# Antibody Fv variants against a GIY-YIG domain-containing protein

The target is a GIY-YIG domain-containing protein from the Terrabacteria group.

Target sequence: MIDTLHYVYIVRCKDDTLYTGYTTNVERRVAMHNAGKGARYTRARLPVVLMMSWQFASKGDALRTEYALKRYPRSQKLRLLASPDLLTQAMSVTDCTLE

Starting Fv, numbered sequentially along each chain: VH: QVQLQESGPGLVKPSQTLSLTCSFSGFSLSDEGFVAGWIRQPSGKGLEWLAHIYYSDNTNYNPSLKSRLTISKDTSKNQVSLKITSVTAADTAVYFCAHIDLFRLYFDYWGQGTLVTVSS VL: DIQMTQSTSSLSASVGDRVTITCRASQSINKRLNWYQQKPGKAVKLLIYYASKLQSGVPSRFSGSGSGTDYTLTISSLQQEDFATYFCQQNYSDAWTFGQGTKLEIK

Modelled complex:
Amino acid sequence: MIDTLHYVYIVRCKDDTLYTGYTTNVERRVAMHNAGKGARYTRARLPVVLMMSWQFASKGDALRTEYALKRYPRSQKLRLLASPDLLTQAMSVTDCTLE
Amino acid sequence: QVQLQESGPGLVKPSQTLSLTCSFSGFSLSDEGFVAGWIRQPSGKGLEWLAHIYYSDNTNYNPSLKSRLTISKDTSKNQVSLKITSVTAADTAVYFCAHIDLFRLYFDYWGQGTLVTVSS
Amino acid sequence: DIQMTQSTSSLSASVGDRVTITCRASQSINKRLNWYQQKPGKAVKLLIYYASKLQSGVPSRFSGSGSGTDYTLTISSLQQEDFATYFCQQNYSDAWTFGQGTKLEIK
Repeated sequence: MIDTLHYVYIVRCKDDTLYTGYTTNVERRVAMHNAGKGARYTRARLPVVLMMSWQFASKGDALRTEYALKRYPRSQKLRLLASPDLLTQAMSVTDCTLE
Repeated sequence: QVQLQESGPGLVKPSQTLSLTCSFSGFSLSDEGFVAGWIRQPSGKGLEWLAHIYYSDNTNYNPSLKSRLTISKDTSKNQVSLKITSVTAADTAVYFCAHIDLFRLYFDYWGQGTLVTVSS
Repeated sequence: DIQMTQSTSSLSASVGDRVTITCRASQSINKRLNWYQQKPGKAVKLLIYYASKLQSGVPSRFSGSGSGTDYTLTISSLQQEDFATYFCQQNYSDAWTFGQGTKLEIK
């Protein structure tokens, strides 16, 4: 099988709220959201616009990042959108400094 | 405290489907951050990871066995299940379920294991 | 798949000895390596994670080291309760693999 890349992404909804998700194909996932076939949250707030994505080589790293990022308050998500490397830096010391 | 208990058939005939269930206590599968999986060990042999499942229902399978494996969870019963189709004598092993730490990705709590023998 | 090789399947030692168990990965795994202890009739126990980090409740005589492809577990002064089988395991890829195990026996 081919190696699959994994992504964590943020979309902005019509009501200006932010939604965080995981996918193996960002373009397809955003299209699914805008077709009303995505998450319940985004279906009520269409259209959505992709704001940022981060790429991971392993599913495990992507999923733990998605979990952490979903819990960021809006102000912290906006900081990541302005400085994407902050997420990479925050998650780089994964095995010894996690809560 | 977290405890895991495997439940399985003991004896399964070749070509049948092996079904295993892991019951959790001291932890809820409905909690976000949950990860659990299955490992097996044939008699006198090493450990072989089979599959694991995340809180989001994302899964990973051992590539050598992927076509025969299905892992699932039932949050209402607080159980994780594994099915292995088309079993042969090579599937005879002790089967362990284990909790997995989401952030460090290691097996932190293991069940005691349940023996499954594939024999006609 | 990343193959994990423990070249020694069995090792004899005496109480008080310093013991080193090795594990080699078929490619660099960036310290994404765990060590487990298995005793008959007991639940498998995590000892070391991220190559060198000691799990809570594990005696300080256990230590881990290594990077790239080569990793070791060291028991600085072997105790009676340390006779067990030890497995390394990589979680660098999504296809997790264990070494074959090293059985530590009393001499």

Every structure and binding outcome here comes from a computed prediction, not a measurement.

## The CDR loops along the target's surface

Step 1 makes two VL changes, R to L at position 32 and Y to S at position 92. VL R32 forms a salt bridge with target D61 and lies near the like charge of target R64, while VL Y92 grazes target S58. Predicted binding is reduced, and the starting Fv remains the parent sequence. The variant has no reliable placement on the target. Losing the salt bridge is a plausible cause, though the two changes are not separated.

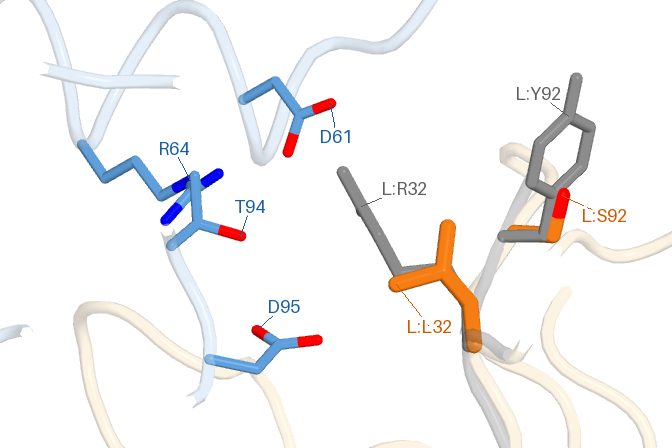
R to L at VL position 32 and Y to S at VL position 92, overlaid on the parent pose, with old side chains gray, new ones orange and target D61, R64, T94 and D95 blue. Throughout, dashed lines are the polar contacts of just the one model drawn; the text counts only contacts that most of the models share.

Step 2 changes L to F at VH position 105, in CDR-H3, where the leucine rests against target G60. Predicted binding is essentially unchanged, so the leucine stays. The phenylalanine also meets target G60, while the salt bridge from VL R32 to target D61 drops out. The ring seems to fit without finding any new partner.

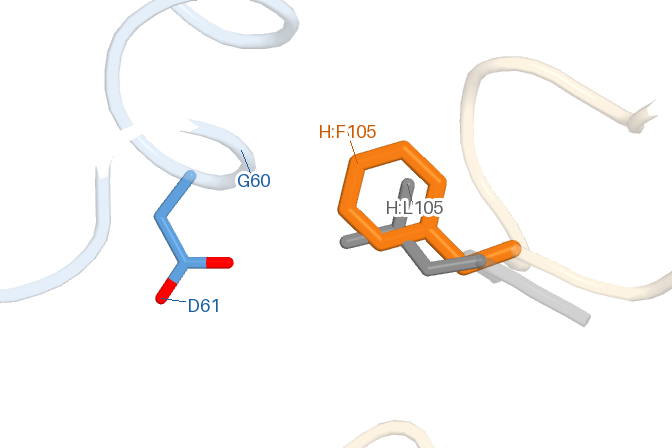
L to F at VH position 105, with target G60 and D61.

Step 3 pairs G to W at VH position 33 with R to N at VH position 104. VH G33 only brushes target Y67. VH R104 lies against target D95 and hydrogen bonds to the backbone of target L98. The pair reduces predicted binding and is dropped. No dependable complex emerges. Tryptophan may crowd CDR-H1, asparagine may be too short to replace the arginine's hydrogen bond, or both.

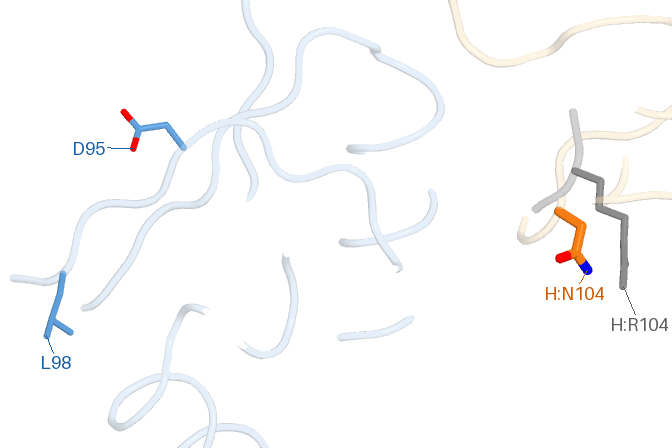
R to N at VH position 104, with target D95 and L98.

Step 4 changes K to Y at VL position 53, a CDR-L2 residue in marginal contact with target C96. Predicted binding is reduced, and the lysine is retained. The variant's position is uncertain, and so slight a contact does not explain the loss. A positive charge may suit this stretch of the target, which includes the acidic D95.

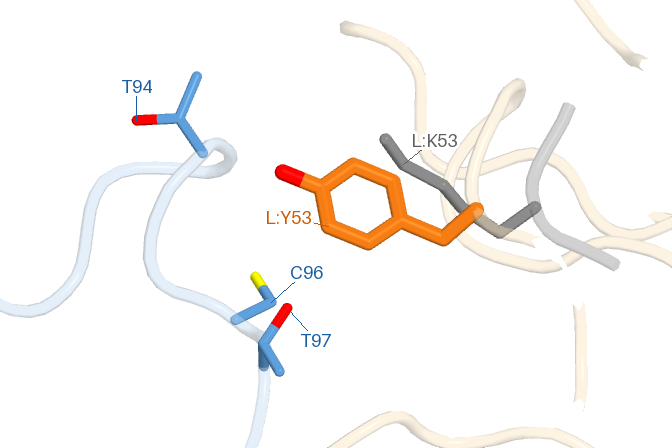
K to Y at VL position 53, with target T94, C96 and T97.

In step 5 the change is S to T at VH position 56, in CDR-H2, where the serine just reaches target L63. This leaves predicted binding about level, and the parent sequence stands. Threonine makes the same glancing contact, so its extra methyl group appears to add little.

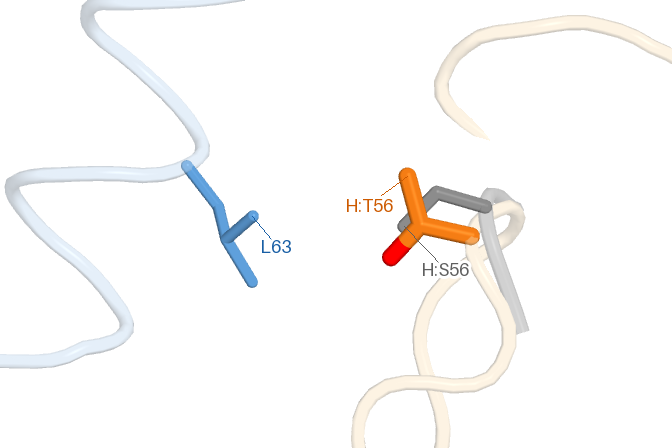
S to T at VH position 56, with target L63.

Step 6 combines G to Y at VH position 33 with Y to R at VL position 50. The old residues lightly touch target Y67 and D95, respectively. Predicted binding is reduced, and neither change is kept. The model cannot place this variant with confidence. Arginine could in principle pair with target D95, but any such gain may be outweighed by losing the VL ring or adding bulk in VH.

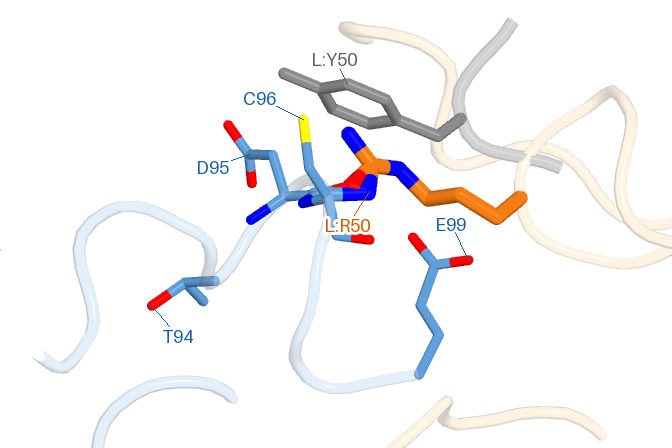
Y to R at VL position 50, with target T94, D95, C96 and E99.

Step 7 takes Y to R at VL position 50 together with L to D at VH position 102. VL Y50 skims target D95, and VH L102 sits against target R64 and Y67. The result is reduced predicted binding, so the parent sequence holds. There is no trustworthy pose to inspect. Aspartate removes nonpolar surface and is costly to bury, even near an arginine, but the VL change could also be responsible.

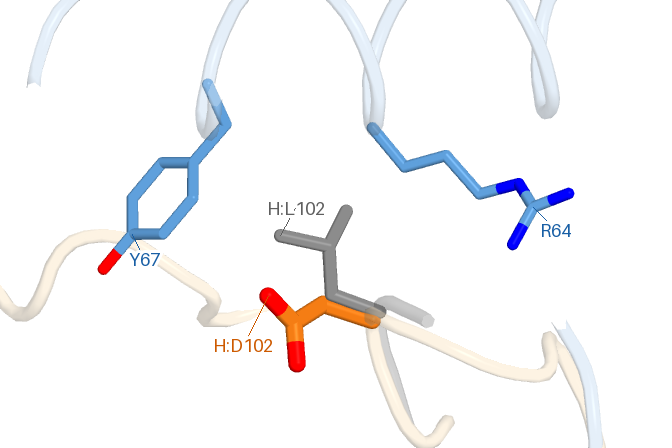
L to D at VH position 102, overlaid on the parent pose, with target R64 and Y67.

## CDR-H3 and its neighbours at the target helix

Step 8 changes F to M at VH position 103. The phenylalanine contacts target Y67, and its backbone hydrogen bonds to target R64. Predicted binding is greatly improved, and this variant becomes the parent sequence.

VH M103 keeps the hydrogen bond and nestles against target R64, Y67, A68 and C96. Elsewhere, VH L105 gains contact with target R64 and VL Y50 with target V93, while VH Y55 loses target Y67. The flexible, unbranched methionine probably fits between the target's helix and its C96 loop better than a rigid ring does, letting nearby residues settle in.

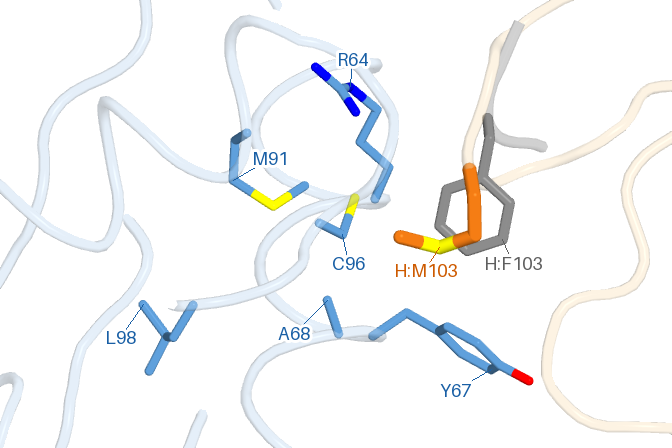
F to M at VH position 103, with target R64, Y67, A68, M91, C96 and L98.

Step 9 joins Y to A at VH position 55 with Y to L at VL position 92. VH Y55 now has no consistent target contact, and VL Y92 grazes target S58. Predicted binding is improved, and both changes carry forward. VH A55 likewise has no steady partner, while VL L92 brushes target S58 and D61. These faint contacts do not account for the gain. Trimming large rings at the rim may ease the fit, but neither change can be credited alone.

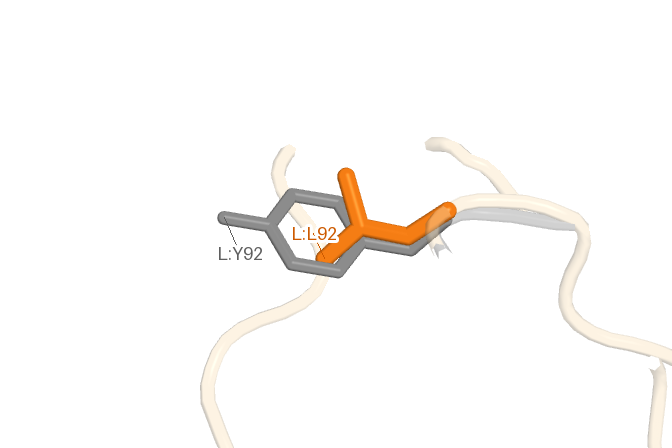
Y to L at VL position 92, with no target residue near enough to be drawn.

Step 10 changes R to G at VL position 32, where the arginine still pairs with target D61 and lies close to target R64. Predicted binding is sharply reduced, and the arginine stays. The variant finds no well-defined pose. Glycine removes any repulsion from target R64, but it also removes the salt bridge and may loosen CDR-L1, which seems to cost much more.

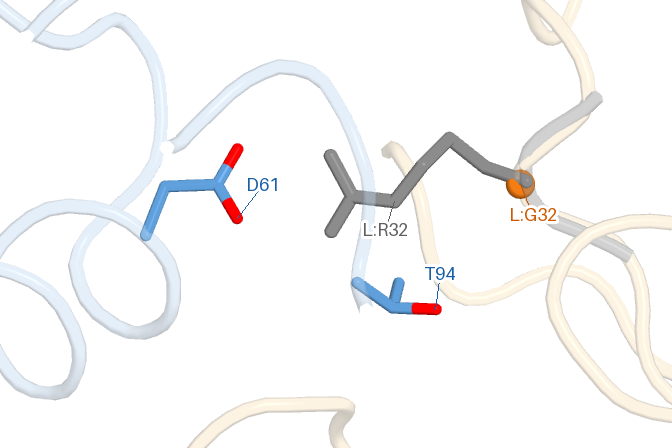
R to G at VL position 32, overlaid on the parent pose, with target D61 and T94.

Step 11 changes L to I at both VH position 102 and VH position 105. VH L102 contacts target R64 and Y67, and VH L105 contacts target G60 and R64. Together the changes improve predicted binding and enter the parent sequence.

VH I102 keeps only target Y67, while VH I105 lies against target R64 and T94. VL D94 gains a hydrogen bond to target S58, and VL R32 is no longer close to the positive charge of target R64. Isoleucine is the same size as leucine but branches nearer the backbone, so the gain plausibly comes from a small shift in fit that also helps VL. The share of each change is unknown.

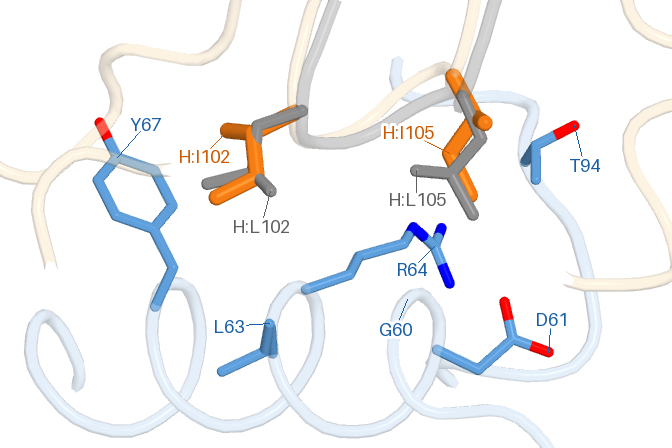
L to I at VH positions 102 and 105, with target G60, D61, L63, R64, Y67 and T94.

Step 12 brings Y to D at VH position 54 and M to P at VH position 103. VH Y54 leans on target L63. VH M103 contacts target R64, Y67 and A68 and makes the backbone hydrogen bond to R64. Predicted binding is greatly reduced, and both changes are discarded. No reliable complex is modelled. Aspartate would put a charge beside a nonpolar leucine, and proline would constrain CDR-H3 while lacking methionine's reach. Either could explain the loss.

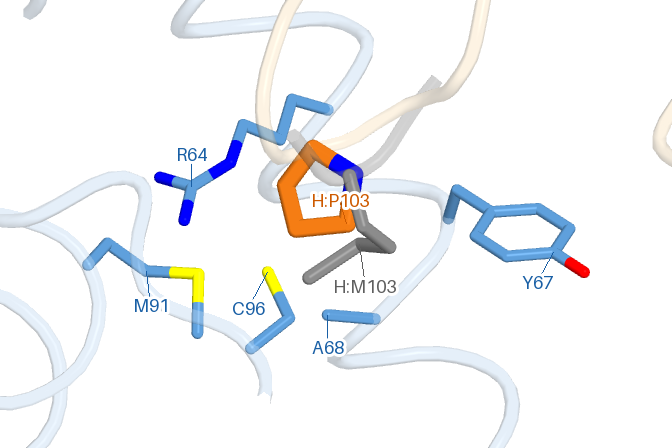
M to P at VH position 103, overlaid on the parent pose, with target R64, Y67, A68, M91 and C96.

Step 13 changes I to W at VH position 105, where the isoleucine touches target R64 and T94. A large reduction in predicted binding follows, so the isoleucine remains. The variant cannot be placed with any certainty. Phenylalanine is tolerated here in the starting sequence, which suggests that the larger indole exceeds the available room, or that the site is tighter in the present parent sequence.

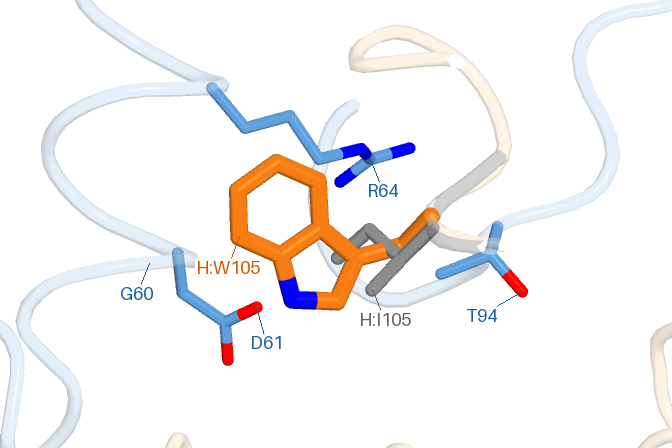
I to W at VH position 105, overlaid on the parent pose, with target G60, D61, R64 and T94.

## CDR-H1 and CDR-L1

Step 14 changes G to L at VH position 33, where the glycine makes only slight contact with target Y67. Predicted binding is strongly reduced, and the parent sequence is kept. With no dependable pose, the reason is an inference: there may be no room for a side chain beside target Y67, or the loop may need a backbone shape that glycine adopts most easily.

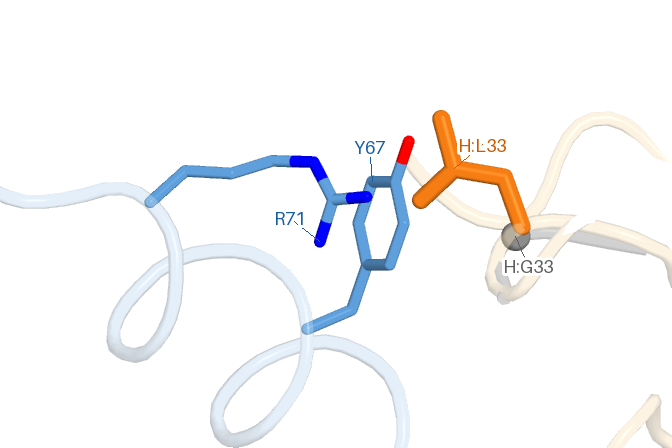
G to L at VH position 33, overlaid on the parent pose, with target Y67 and R71.

Step 15 changes G to F at VH position 33, the same glycine at the edge of target Y67. Here too predicted binding is greatly reduced, and the glycine stays. The model offers no firm placement and thus no evidence of ring stacking. Crowding or loop strain would fit both single changes, as well as the paired steps that put tryptophan and tyrosine here. Small replacements are untested.

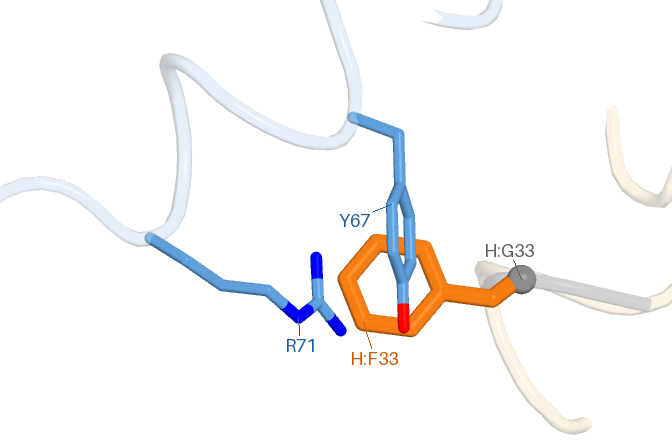
G to F at VH position 33, overlaid on the parent pose, with target Y67 and R71.

Step 16 changes R to Q at VL position 32. The arginine now rests against target T94 as well as forming its salt bridge with target D61. Predicted binding is reduced by a wide margin, and the change is not kept. The pose is again uncertain. Glutamine is polar but shorter and neutral, so together with the leucine and glycine variants it points to a need for arginine's charge, reach or both. The salt bridge may not be the whole explanation, since it disappears in step 2 at no clear cost.

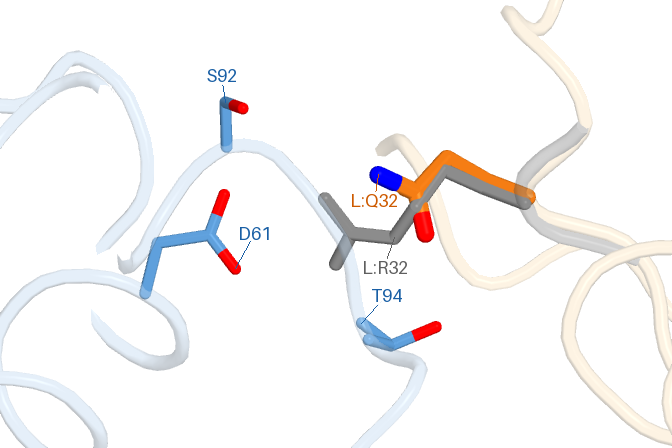
R to Q at VL position 32, overlaid on the parent pose, with target D61, S92 and T94.

## The whole interface

The best design is the parent sequence from step 11, whose predicted binding is greatly improved over the start and whose interface is modelled with confidence. It carries VH A55, I102, M103 and I105, along with VL L92.

Final sequence: VH: QVQLQESGPGLVKPSQTLSLTCSFSGFSLSDEGFVAGWIRQPSGKGLEWLAHIYASDNTNYNPSLKSRLTISKDTSKNQVSLKITSVTAADTAVYFCAHIDIMRIYFDYWGQGTLVTVSS VL: DIQMTQSTSSLSASVGDRVTITCRASQSINKRLNWYQQKPGKAVKLLIYYASKLQSGVPSRFSGSGSGTDYTLTISSLQQEDFATYFCQQNLSDAWTFGQGTKLEIK

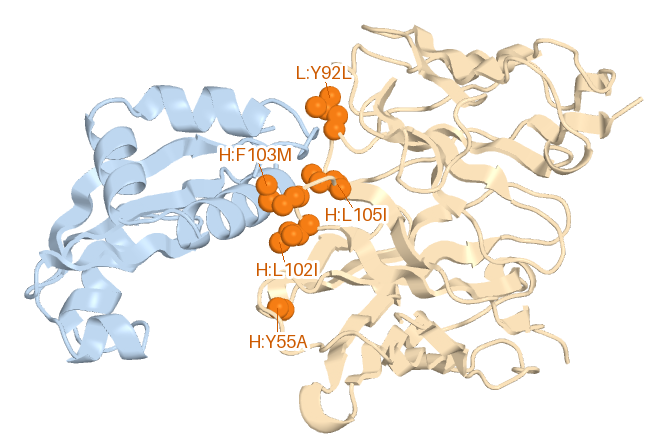
The whole final complex, with the target pale blue, the binder pale orange and side chains that differ from the start as orange spheres.

The predictions favor medium-sized nonpolar side chains in CDR-H3, set against the target helix at R64, Y67 and A68. Methionine at VH position 103 has the clearest support, and isoleucines at VH positions 102 and 105 are favored as a pair. VH Y54 and N58 extend the contact to target L63, while VL Y49 and Y50 cover the target loop from V93 to D95.

Around this core, the favored design offers complementary polar groups. VL R32 pairs with target D61, VL K53 with target D95 and VH E32 with target R71. VL D94 hydrogen bonds to target S58 and the backbone of target K59 and G60, and VH R104 to the backbone of target C96. Of these, only VL R32 and K53 are tested by single changes, and both are best left as they are.

The predictions argue against bulky replacements for VH G33, tryptophan at VH position 105, and shorter, neutral residues at VL position 32. With less certainty, because the changes come in pairs, they also disfavor aspartate at VH positions 54 and 102, proline at VH position 103, asparagine at VH position 104 and arginine at VL position 50.